# Mutating an antibody Fv against a VOC domain-containing protein

The target is a VOC domain-containing protein from Actinomycetes, possibly a single domain of the full protein. The site consists of several strands bearing hydrophobic side chains, beside a loop with polar, acidic and aromatic residues.

Target sequence: MAAMTLALGMITVDALAPAPLATWWADQLGGRIVEENDGYFVVVAVGEGTPLFAFQQVEDPTPGKNRIHLDLTTDDLESEVERLVAAGATKIADREMPGFAWVTLADPDGNQFCVSARHEAEATS

Starting Fv: VH: EVQLVQSGAEVKKPGSSVKVSCKASGYDFEYSAHSWVRQAPGQGLEWMGEINPVYGTIYYAQKFQGRVTITADESTSTAYMELSSLRSEDTAVYYCARVGIVTLAINYWGQGTLVTVSS VL: NFMLTQPHSVSESPGKTVTISCTRSSGSISDGHVQWYQQRPGSAPTTVIYRDKRRHSGVPDRFSGSIDSSSNSASLTISGLKTEDEADYYCQSRDSSTLYAVFGGGTKLTVL

Folding the sequences together gives this model.
């Protein structure tokens, strides 16, 4: 186990307004808000074995493209991308390499993330 | 709405034990820590210990180490505090309190449980 | 291992401003965040301030918290005092290494 001395417990996103962004992400990931702190530090639980996802108020979030971005998987890439855009994400680009395709989107605050399809062959290898 | 409802008042003899329950509702019990704080008549607040299931930790104040046991049952959303070898100076109101896992601050308090220790 | 010292009592007239101090005996007040609790007679405590200066939900903005590193203390300030503010007030911090909670001795606020 490469992480015996460290464990990834929480991923925290800086935001001007954490509560709406946290709610948006909780909706997309099937999570729930477990700590609100009057909107200044909002914590989302997604599921057992998954790090907590949190949103912290800052007055000056780092400008430009986020340096850490999430790579998410879904069963049906095309319909999930349509759902995310309808939910308020912005589609940035379709990407591919031989045998692998993904879509880059931005959340309502402009943080970019990628979504790709998962399938049983990938899960077993 | 967040609520912490504690078990009823108890009268105990010296040398016995008491177990106070704290039933939580209106929040995700498994993603909160819970502290126990007591208040003797006419006195201030005294921290006894805390259980945090997110980090898997239990802390006991040095004064109570060896006499207090704090547990939680996630299936019933209930925290418990047991104090053994009771003495008359353990007469107090015992509070449970919800603690945020990020802030580490108490944000909600139970109504309190009076424990009277008398011979 | 530190203590938090509060005045035993303070008093002030309605409409005025009161400040309740909370002085840390060893180490820095800035090593741990400070909470403030209000306890009316016969009632459980309620949280009014957390993490030095954040107001808990429903707490009026006339309550404020602050840290003064030079005096190694925290303060709770209540402006526009009302008779309903009459209560005991407790500060609380944590030992940064053990995470044990430490309460101040409490301050009785009388509104005359």
């Amino acid at each position: 186990m490469a992480a015996m001395t460290l464990a990834l417990g929480m991923i925290t996103v800086d935001a001007l307004a954490p509560a709406p962004l946290a709610t948006w992400w909780a909706d997309q990931l099937g999570g729930r808000i477990v700590e609100e702190n009057d909107g200044y530090f909002v914590v989302v639980a997604v599921g057992e074995g998954t790090p907590l996802f949190a949103f912290q108020q800052v007055e000056d979030p780092t400008p430009g493209k986020n340096r850490i971005h999430l790579d998410l998987t879904t069963d049906d890439l095309e319909s999930e991308v349509e759902r995310l855009v309808a939910a308020g994400a912005t589609k940035i680009a379709d990407r591919e390499m031989p045998g692998f395709a993904w879509v880059t989107l931005a959340d309502p605050d402009g943080n970019q993330f990628c979504v790709s399809a998962r399938h049983e062959a990938e899960a077993t290898s | 709405e967040v609520q912490l409802v504690q078990s009823g008042a108890e009268v105990k003899k010296p040398g016995s034990s008491v177990k106070v329950s704290c039933k939580a509702s209106g929040y995700d019990f498994e993603y909160s820590a819970h502290s126990w704080v007591r208040q003797a008549p006419g006195q201030g607040l005294e921290w006894m210990g805390e259980i945090n299931p997110v980090y898997g930790t239990i802390y006991y104040a040095q004064k109570f180490q060896g006499r207090v046991t704090i547990t939680a049952d996630e299936s019933t959303s209930t925290a418990y505090m047991e104090l053994s070898s009771l003495r008359s100076e353990d007469t107090a109101v015992y509070y449970c309190a919800r603690v945020g896992i990020v802030t580490l601050a108490i944000n909600y308090w139970g109504q309190g449980t009076l424990v009277t220790v008398s011979s | 291992n530190f203590m938090l010292t509060q005045p035993h009592s303070v008093s002030e007239s309605p409409g005025k401003t009161v400040t309740i101090s909370c002085t840390r005996s060893s180490g820095s007040i800035s090593d741990g965040h400070v909470q403030w609790y209000q306890q009316r007679p016969g009632s459980a405590p309620t949280t009014v301030i957390y993490r030095d200066k954040r107001r808990h939900s429903g707490v009026p903005d006339r309550f404020s918290g602050s840290i003064d590193s030079s005096s190694n203390s925290a303060s709770l300030t209540i402006s526009g005092l009302k008779t309903e503010d009459e209560a005991d007030y407790y500060c609380q911090s944590r030992d940064s290494s053990t995470l044990y909670a430490v309460f101040g001795g409490g301050t009785k606020l009388t509104v005359l």

All complexes here are modelled, so structures and binding outcomes alike are predictions, not measurements. Antibody residues are marked HC or LC for the heavy or light chain and numbered sequentially along each; residues without a chain label belong to the target.

In the starting design, our first lead, CDR-H1 covers target R32, V34, A45 and L52. CDR-H3 runs past E35 and reaches M10, F41 and V43, while CDR-L2 and the adjacent framework meet the loop at N37, D38 and Y40.

## 1. HC G100D/LC Y50R

HC G100, in CDR-H3, only grazes target E35. The framework residue LC Y50 lies against D38 and hydrogen bonds to it and to the N37 backbone. Mutating both gives a large predicted loss, and the lead stands.

No reliable binding pose emerges. An aspartate near E35 may be repelled, and arginine may fit the loop less well than the tyrosine ring, but this candidate cannot separate the two effects.

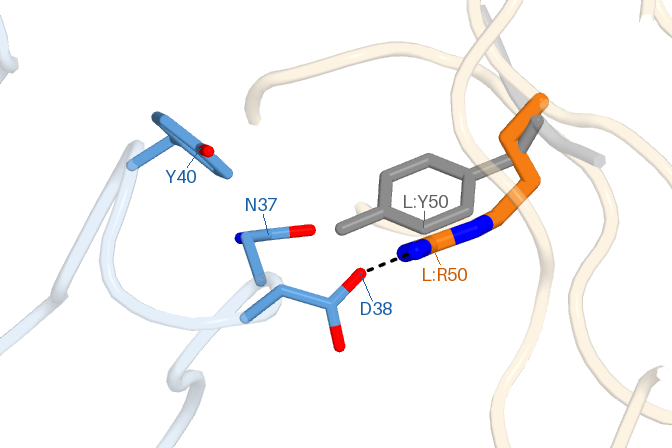
LC Y50R beside target N37, D38 and Y40, with the old side chain gray, the new one orange and target residues blue. The close-ups each come from a single predicted structure, whose polar contacts are dashed; the description keeps to bonds found in a majority of the models.

## 2. HC Y31F/HC V102H

HC Y31, in CDR-H1, rests on target V34, A45 and L52. HC V102, in CDR-H3, sits against M10, F41 and V43, with its backbone bonded to E35. The predicted effect is negative, and neither mutation is kept.

The modelled complex is too uncertain to read contacts from. Phenylalanine removes only a hydroxyl, so I suspect the larger, more polar histidine on a hydrophobic patch, though that remains an inference.

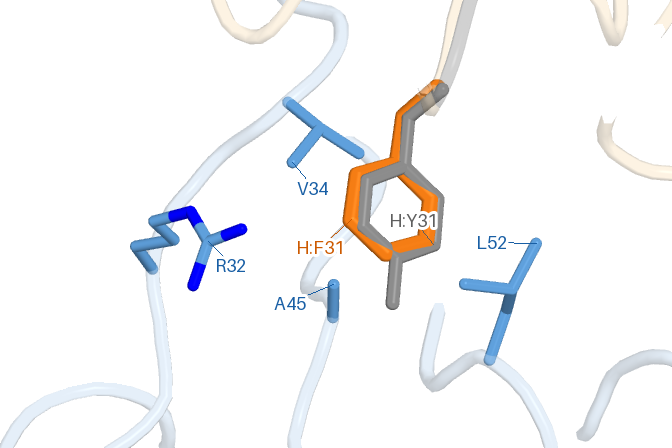
HC Y31F with target R32, V34, A45 and L52.

## 3. HC R98S

At the base of CDR-H3, HC R98 hydrogen bonds to the backbone of target V34. Serine leaves predicted binding about the same, and the current lead retains arginine.

The short side chain makes no lasting contact, and the backbone bonds from HC V102 to E35 and from LC S57 to D38 also disappear. The interface seems able to spare these interactions.

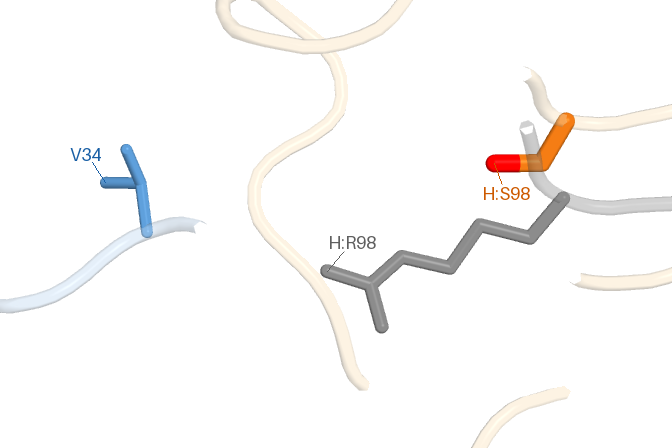
HC R98S next to target V34.

## 4. HC Y31D/HC I101M

This candidate replaces the HC Y31 ring over target V34, A45 and L52, along with HC I101, whose backbone in CDR-H3 bonds to E35. The predicted effect is strongly negative, so both mutations are dropped.

The Fv cannot be placed with confidence. A short, charged aspartate is a plausible liability on that nonpolar surface. Methionine could in principle preserve a backbone bond, but its share of the loss is unknown.

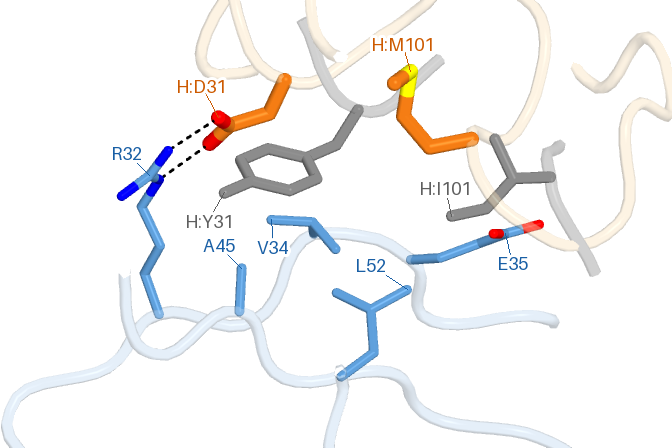
HC Y31D/HC I101M with target R32, V34, E35, A45 and L52.

## 5. HC E30Y

HC E30, in CDR-H1, forms a salt bridge with target R32. With tyrosine there, the prediction is essentially unchanged, and the lead stays as it is.

The new ring gives up the bridge and merely brushes E48. The charge pair probably contributes little, perhaps because HC D28 also pairs with R32.

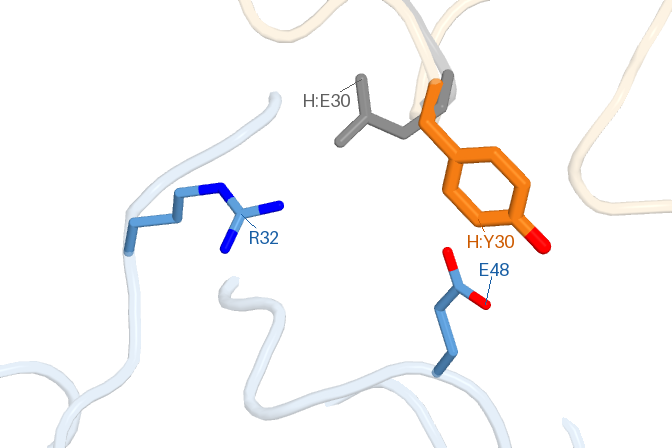
HC E30Y with target R32 and E48.

## 6. HC V102N/LC R54I

HC V102 covers target M10, F41 and V43 and bonds to E35 through its backbone, while LC R54, in CDR-L2, leans on Y40. A large predicted loss follows, and the pair is set aside.

There is no dependable pose to inspect. Asparagine, like histidine earlier, would bring polar atoms onto a greasy patch, shedding water with little in return. Disturbing the Y40 contact may add to the cost.

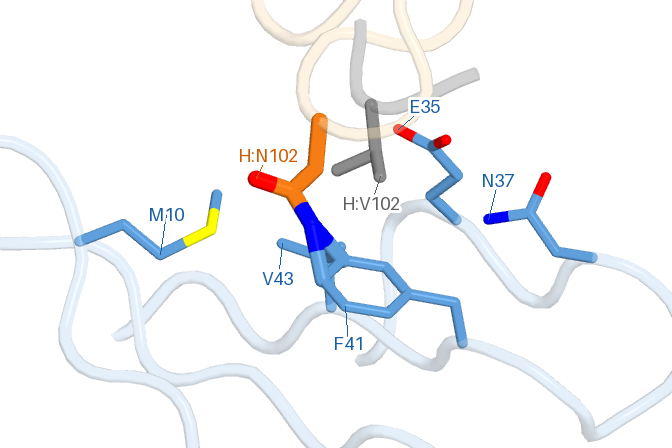
HC V102N among target M10, E35, N37, F41 and V43.

## 7. HC G100S

HC G100 has no side chain and makes only glancing contact with target E35. Serine brings a predicted gain, and this candidate becomes the current lead.

The serine hydrogen bonds to E35, and a small hydroxyl donor is probably a good match for that acidic residue. Elsewhere, LC R51 gains a hydrogen bond to Q56 and LC R54 to Q57, while HC V102 loses its backbone bond to E35 and HC T103 eases away from N37. Some of the benefit may therefore come from the Fv settling differently.

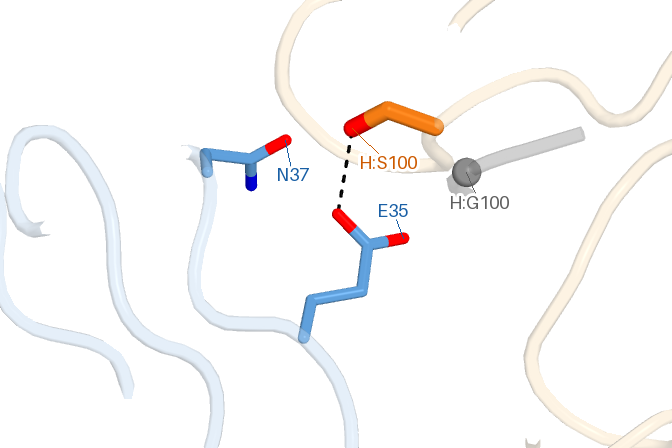
HC G100S beside target E35 and N37.

## 8. LC S57T

LC S57, in CDR-L2, hydrogen bonds to target D38 through its backbone. The predicted effect of threonine is neutral, and it is not carried forward.

Threonine preserves that bond and adds another to D38. The addition may do little more than replace a bond to water.

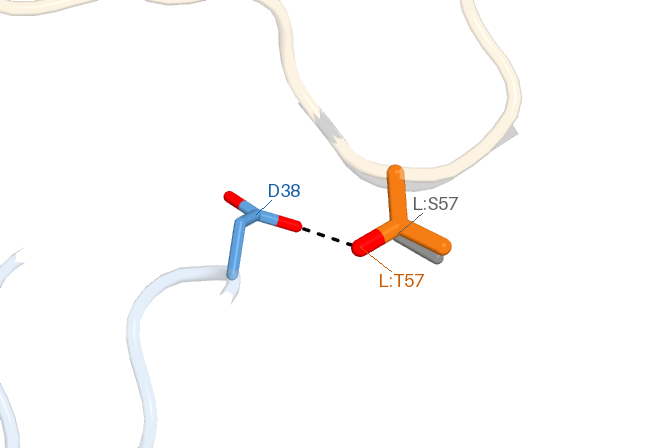
LC S57T next to target D38.

## 9. HC N107M/LC Y100H

HC N107, in CDR-H3, skims target N37, and LC Y100, in CDR-L3, has no persistent contact with the target. The predicted effect is positive, so both mutations join HC G100S in the current lead.

Methionine only brushes N37 and D38, and histidine stays out of steady contact. New hydrogen bonds appear from HC S100 to N37 and from LC S57 to D38. The mutated residues' own contacts do not explain the gain; an indirect effect on loop shape is possible, and neither can be credited alone.

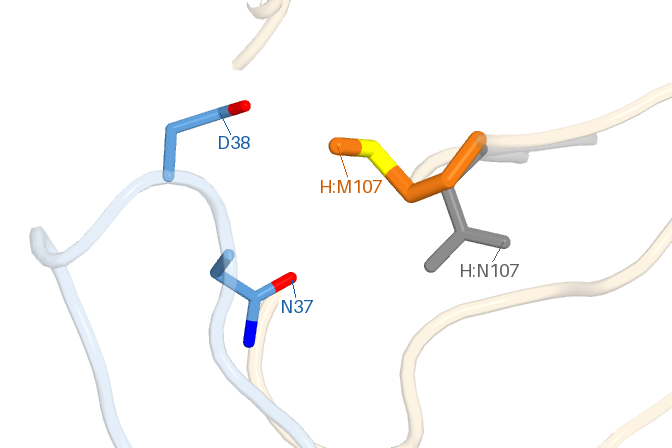
HC N107M near target N37 and D38.

## 10. HC D28Y/HC S100K

HC D28, in CDR-H1, lies against target R32 and V34 and forms a salt bridge with R32. HC S100 hydrogen bonds to E35 and N37. Together the mutations produce a large predicted loss, leaving the lead in place.

Tyrosine still touches R32 and V34, but neither it nor HC E30 bridges to R32. Lysine lies along E35 without the serine's hydrogen bonds, and the LC bonds to Q56 and Q57 vanish. New bonds from HC Y31 to R32 and from the HC V102 backbone to E35 do not compensate. Lysine may be too long here despite its complementary charge, though tyrosine could also contribute.

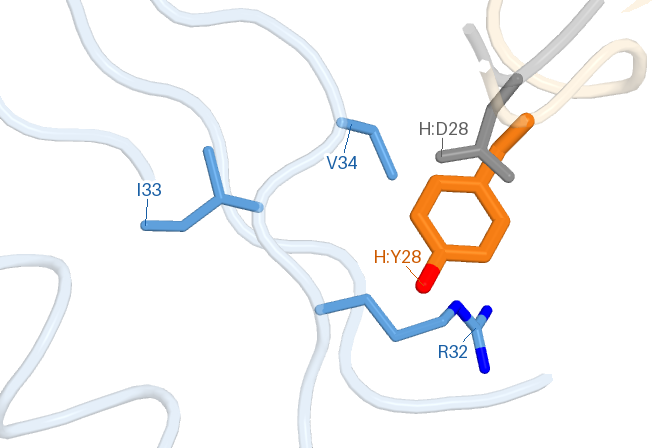
HC D28Y with target R32, I33 and V34.

## 11. HC D28H/LC Y50L

Here HC D28, which contacts target V34 and pairs with R32, changes alongside LC Y50, which holds D38 and the N37 backbone. The predicted effect is negative, and the lead keeps its residues.

Histidine stays against R32 and V34 without a salt bridge. Leucine scarcely reaches D38, and LC S57 loses its recently added bond to that residue, although HC M107 settles against N37. A weaker grip on the loop is a likely cause, since leucine lacks the tyrosine's reach and hydroxyl, but the mutations are not tested separately.

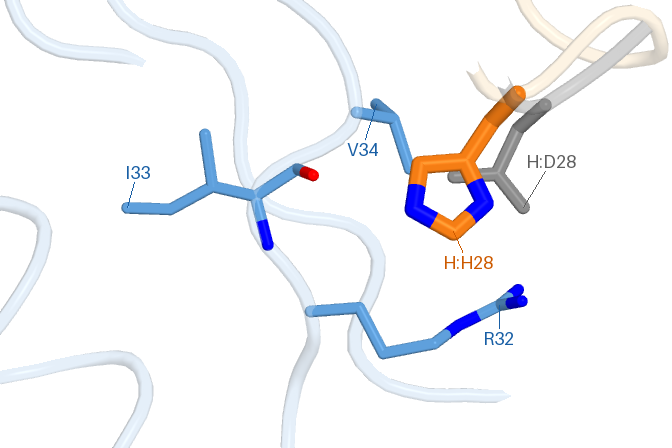
HC D28H with target R32, I33 and V34.

## 12. HC T103L

In the current lead, HC T103 of CDR-H3 makes only faint contact with target N37 and F41. Leucine yields a predicted gain and is taken into the lead.

It nestles against N37, Y40 and F41. The longer, nonpolar side chain appears to fill space that threonine leaves open, burying aromatic surface beside the patch covered by HC V102.

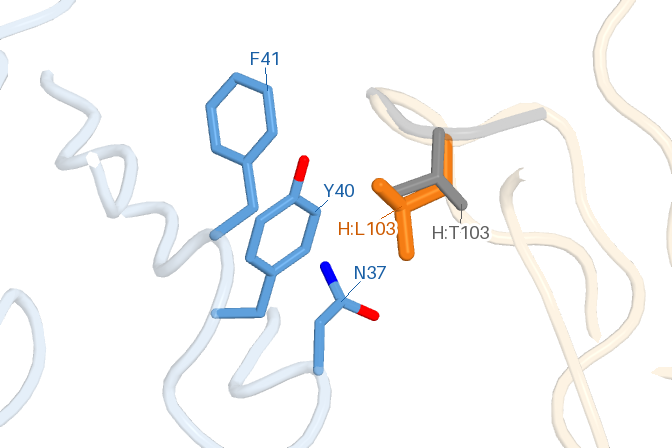
HC T103L among target N37, Y40 and F41.

## 13. HC D28S

This time HC D28 changes alone, with its salt bridge to target R32 and its contact with V34 at stake. The result is neither a predicted gain nor a loss, and aspartate stays.

Serine hydrogen bonds to R32 and still meets V34, so a small polar residue seems sufficient. Losing this salt bridge is therefore unlikely, by itself, to explain candidates 10 and 11.

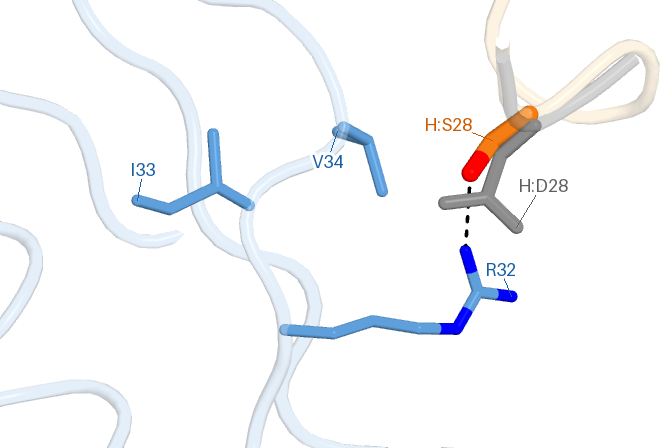
HC D28S with target R32, I33 and V34.

## 14. HC Y31H

HC Y31 spans target V34, A45 and L52. Predicted binding holds about level with histidine, and the lead is unchanged.

The smaller ring keeps V34 and A45 but no longer reaches L52, and HC D28 loses its close packing with R32. A ring covering part of this surface appears to be enough. That supports, without proving, the suspicion that HC V102H is the costly mutation in candidate 2.

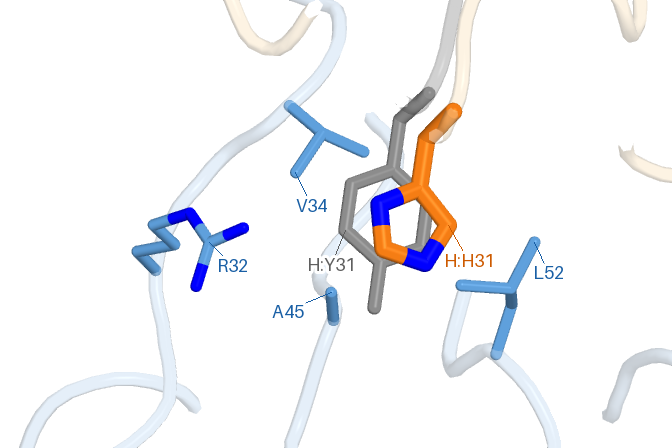
HC Y31H with target R32, V34, A45 and L52.

## 15. HC D28W/HC S100T

HC D28 sits against target V34 and pairs with R32, while HC S100 now hydrogen bonds only to E35. The predicted effect of replacing both is strongly negative, and neither mutation is adopted.

Tryptophan lies on R32 and V34, and threonine presses against E35 and N37 without the hydrogen bond. HC V102 loses V43, HC L103 loses F41, and HC E30 loses its bridge to R32. In exchange, HC R98 forms a salt bridge with E36 and HC V102 engages E35. Added bulk at either mutated position may shift CDR-H3 on its hydrophobic patch.

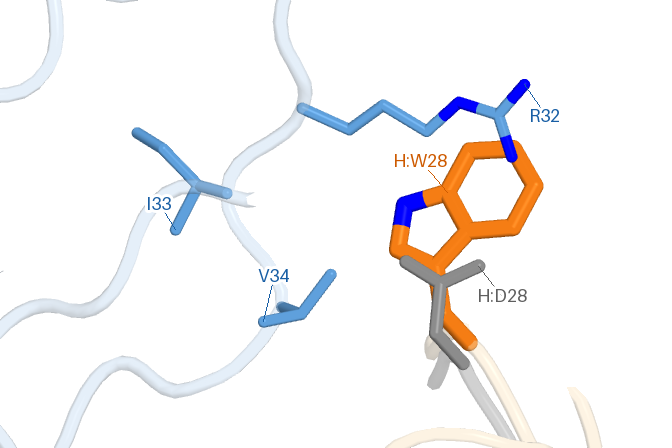
HC D28W with target R32, I33 and V34.

## 16. HC S100D

Aspartate replaces HC S100, the hydrogen-bond partner of target E35. The predicted loss is large, and serine remains.

The model settles on no convincing complex. The likely cause is a carboxylate placed beside E35, exchanging a hydrogen-bond donor for charge repulsion. The same effect could account for much of the loss in candidate 1.

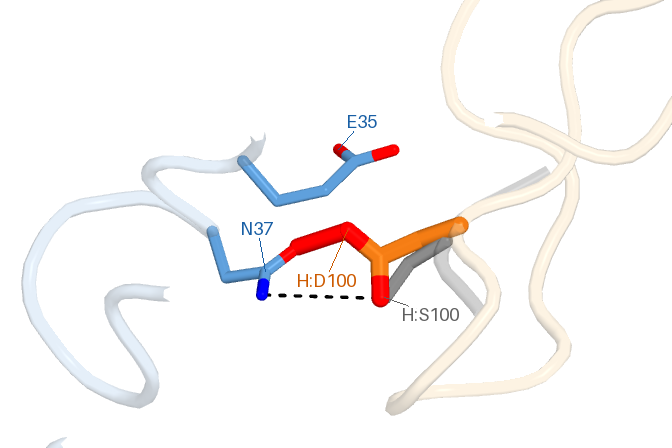
HC S100D beside target E35 and N37.

## The final design

Candidate 12 is the best of the series, with a large predicted gain over the start and a confidently modelled interface. It carries HC G100S/HC T103L/HC N107M/LC Y100H.

Final Fv: VH: EVQLVQSGAEVKKPGSSVKVSCKASGYDFEYSAHSWVRQAPGQGLEWMGEINPVYGTIYYAQKFQGRVTITADESTSTAYMELSSLRSEDTAVYYCARVSIVLLAIMYWGQGTLVTVSS VL: NFMLTQPHSVSESPGKTVTISCTRSSGSISDGHVQWYQQRPGSAPTTVIYRDKRRHSGVPDRFSGSIDSSSNSASLTISGLKTEDEADYYCQSRDSSTLHAVFGGGTKLTVL

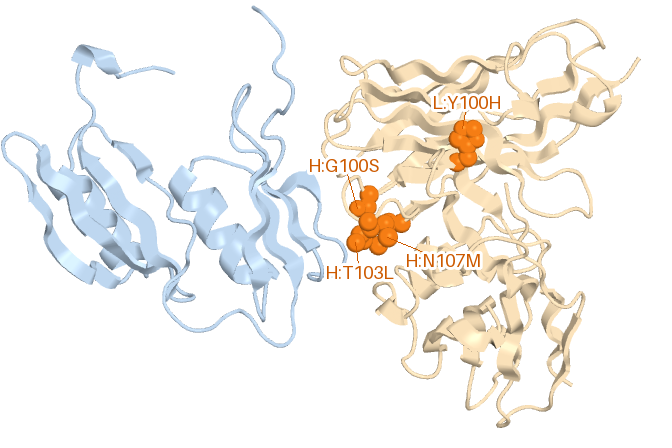
The final complex, with the target pale blue, the binder pale orange and the side chains that differ from the start as orange spheres.

## What this target wants from a binder

The predictions favor a CDR-H3 that combines a small hydrogen-bond donor with nonpolar packing. Serine at HC 100 and the backbone of HC 101 engage target E35, valine at HC 102 covers M10, F41 and V43, and leucine at HC 103 meets N37, Y40 and F41. HC M107 and LC H100 are favored as a pair, for reasons that remain unclear.

On the flanks, the models favor a ring at HC 31 over V34 and A45, and they support keeping LC Y50 on N37 and D38 and LC R54 on Y40, although the LC evidence comes from paired mutations. The charges at HC 28, HC 30 and HC 98 each appear dispensable when removed singly.

The clearest thing to avoid is an acid at HC 100. With less certainty, the predictions also argue against polar residues at HC 102, aspartate at HC 31, and a bulky aromatic at HC 28 combined with a residue larger than serine at HC 100.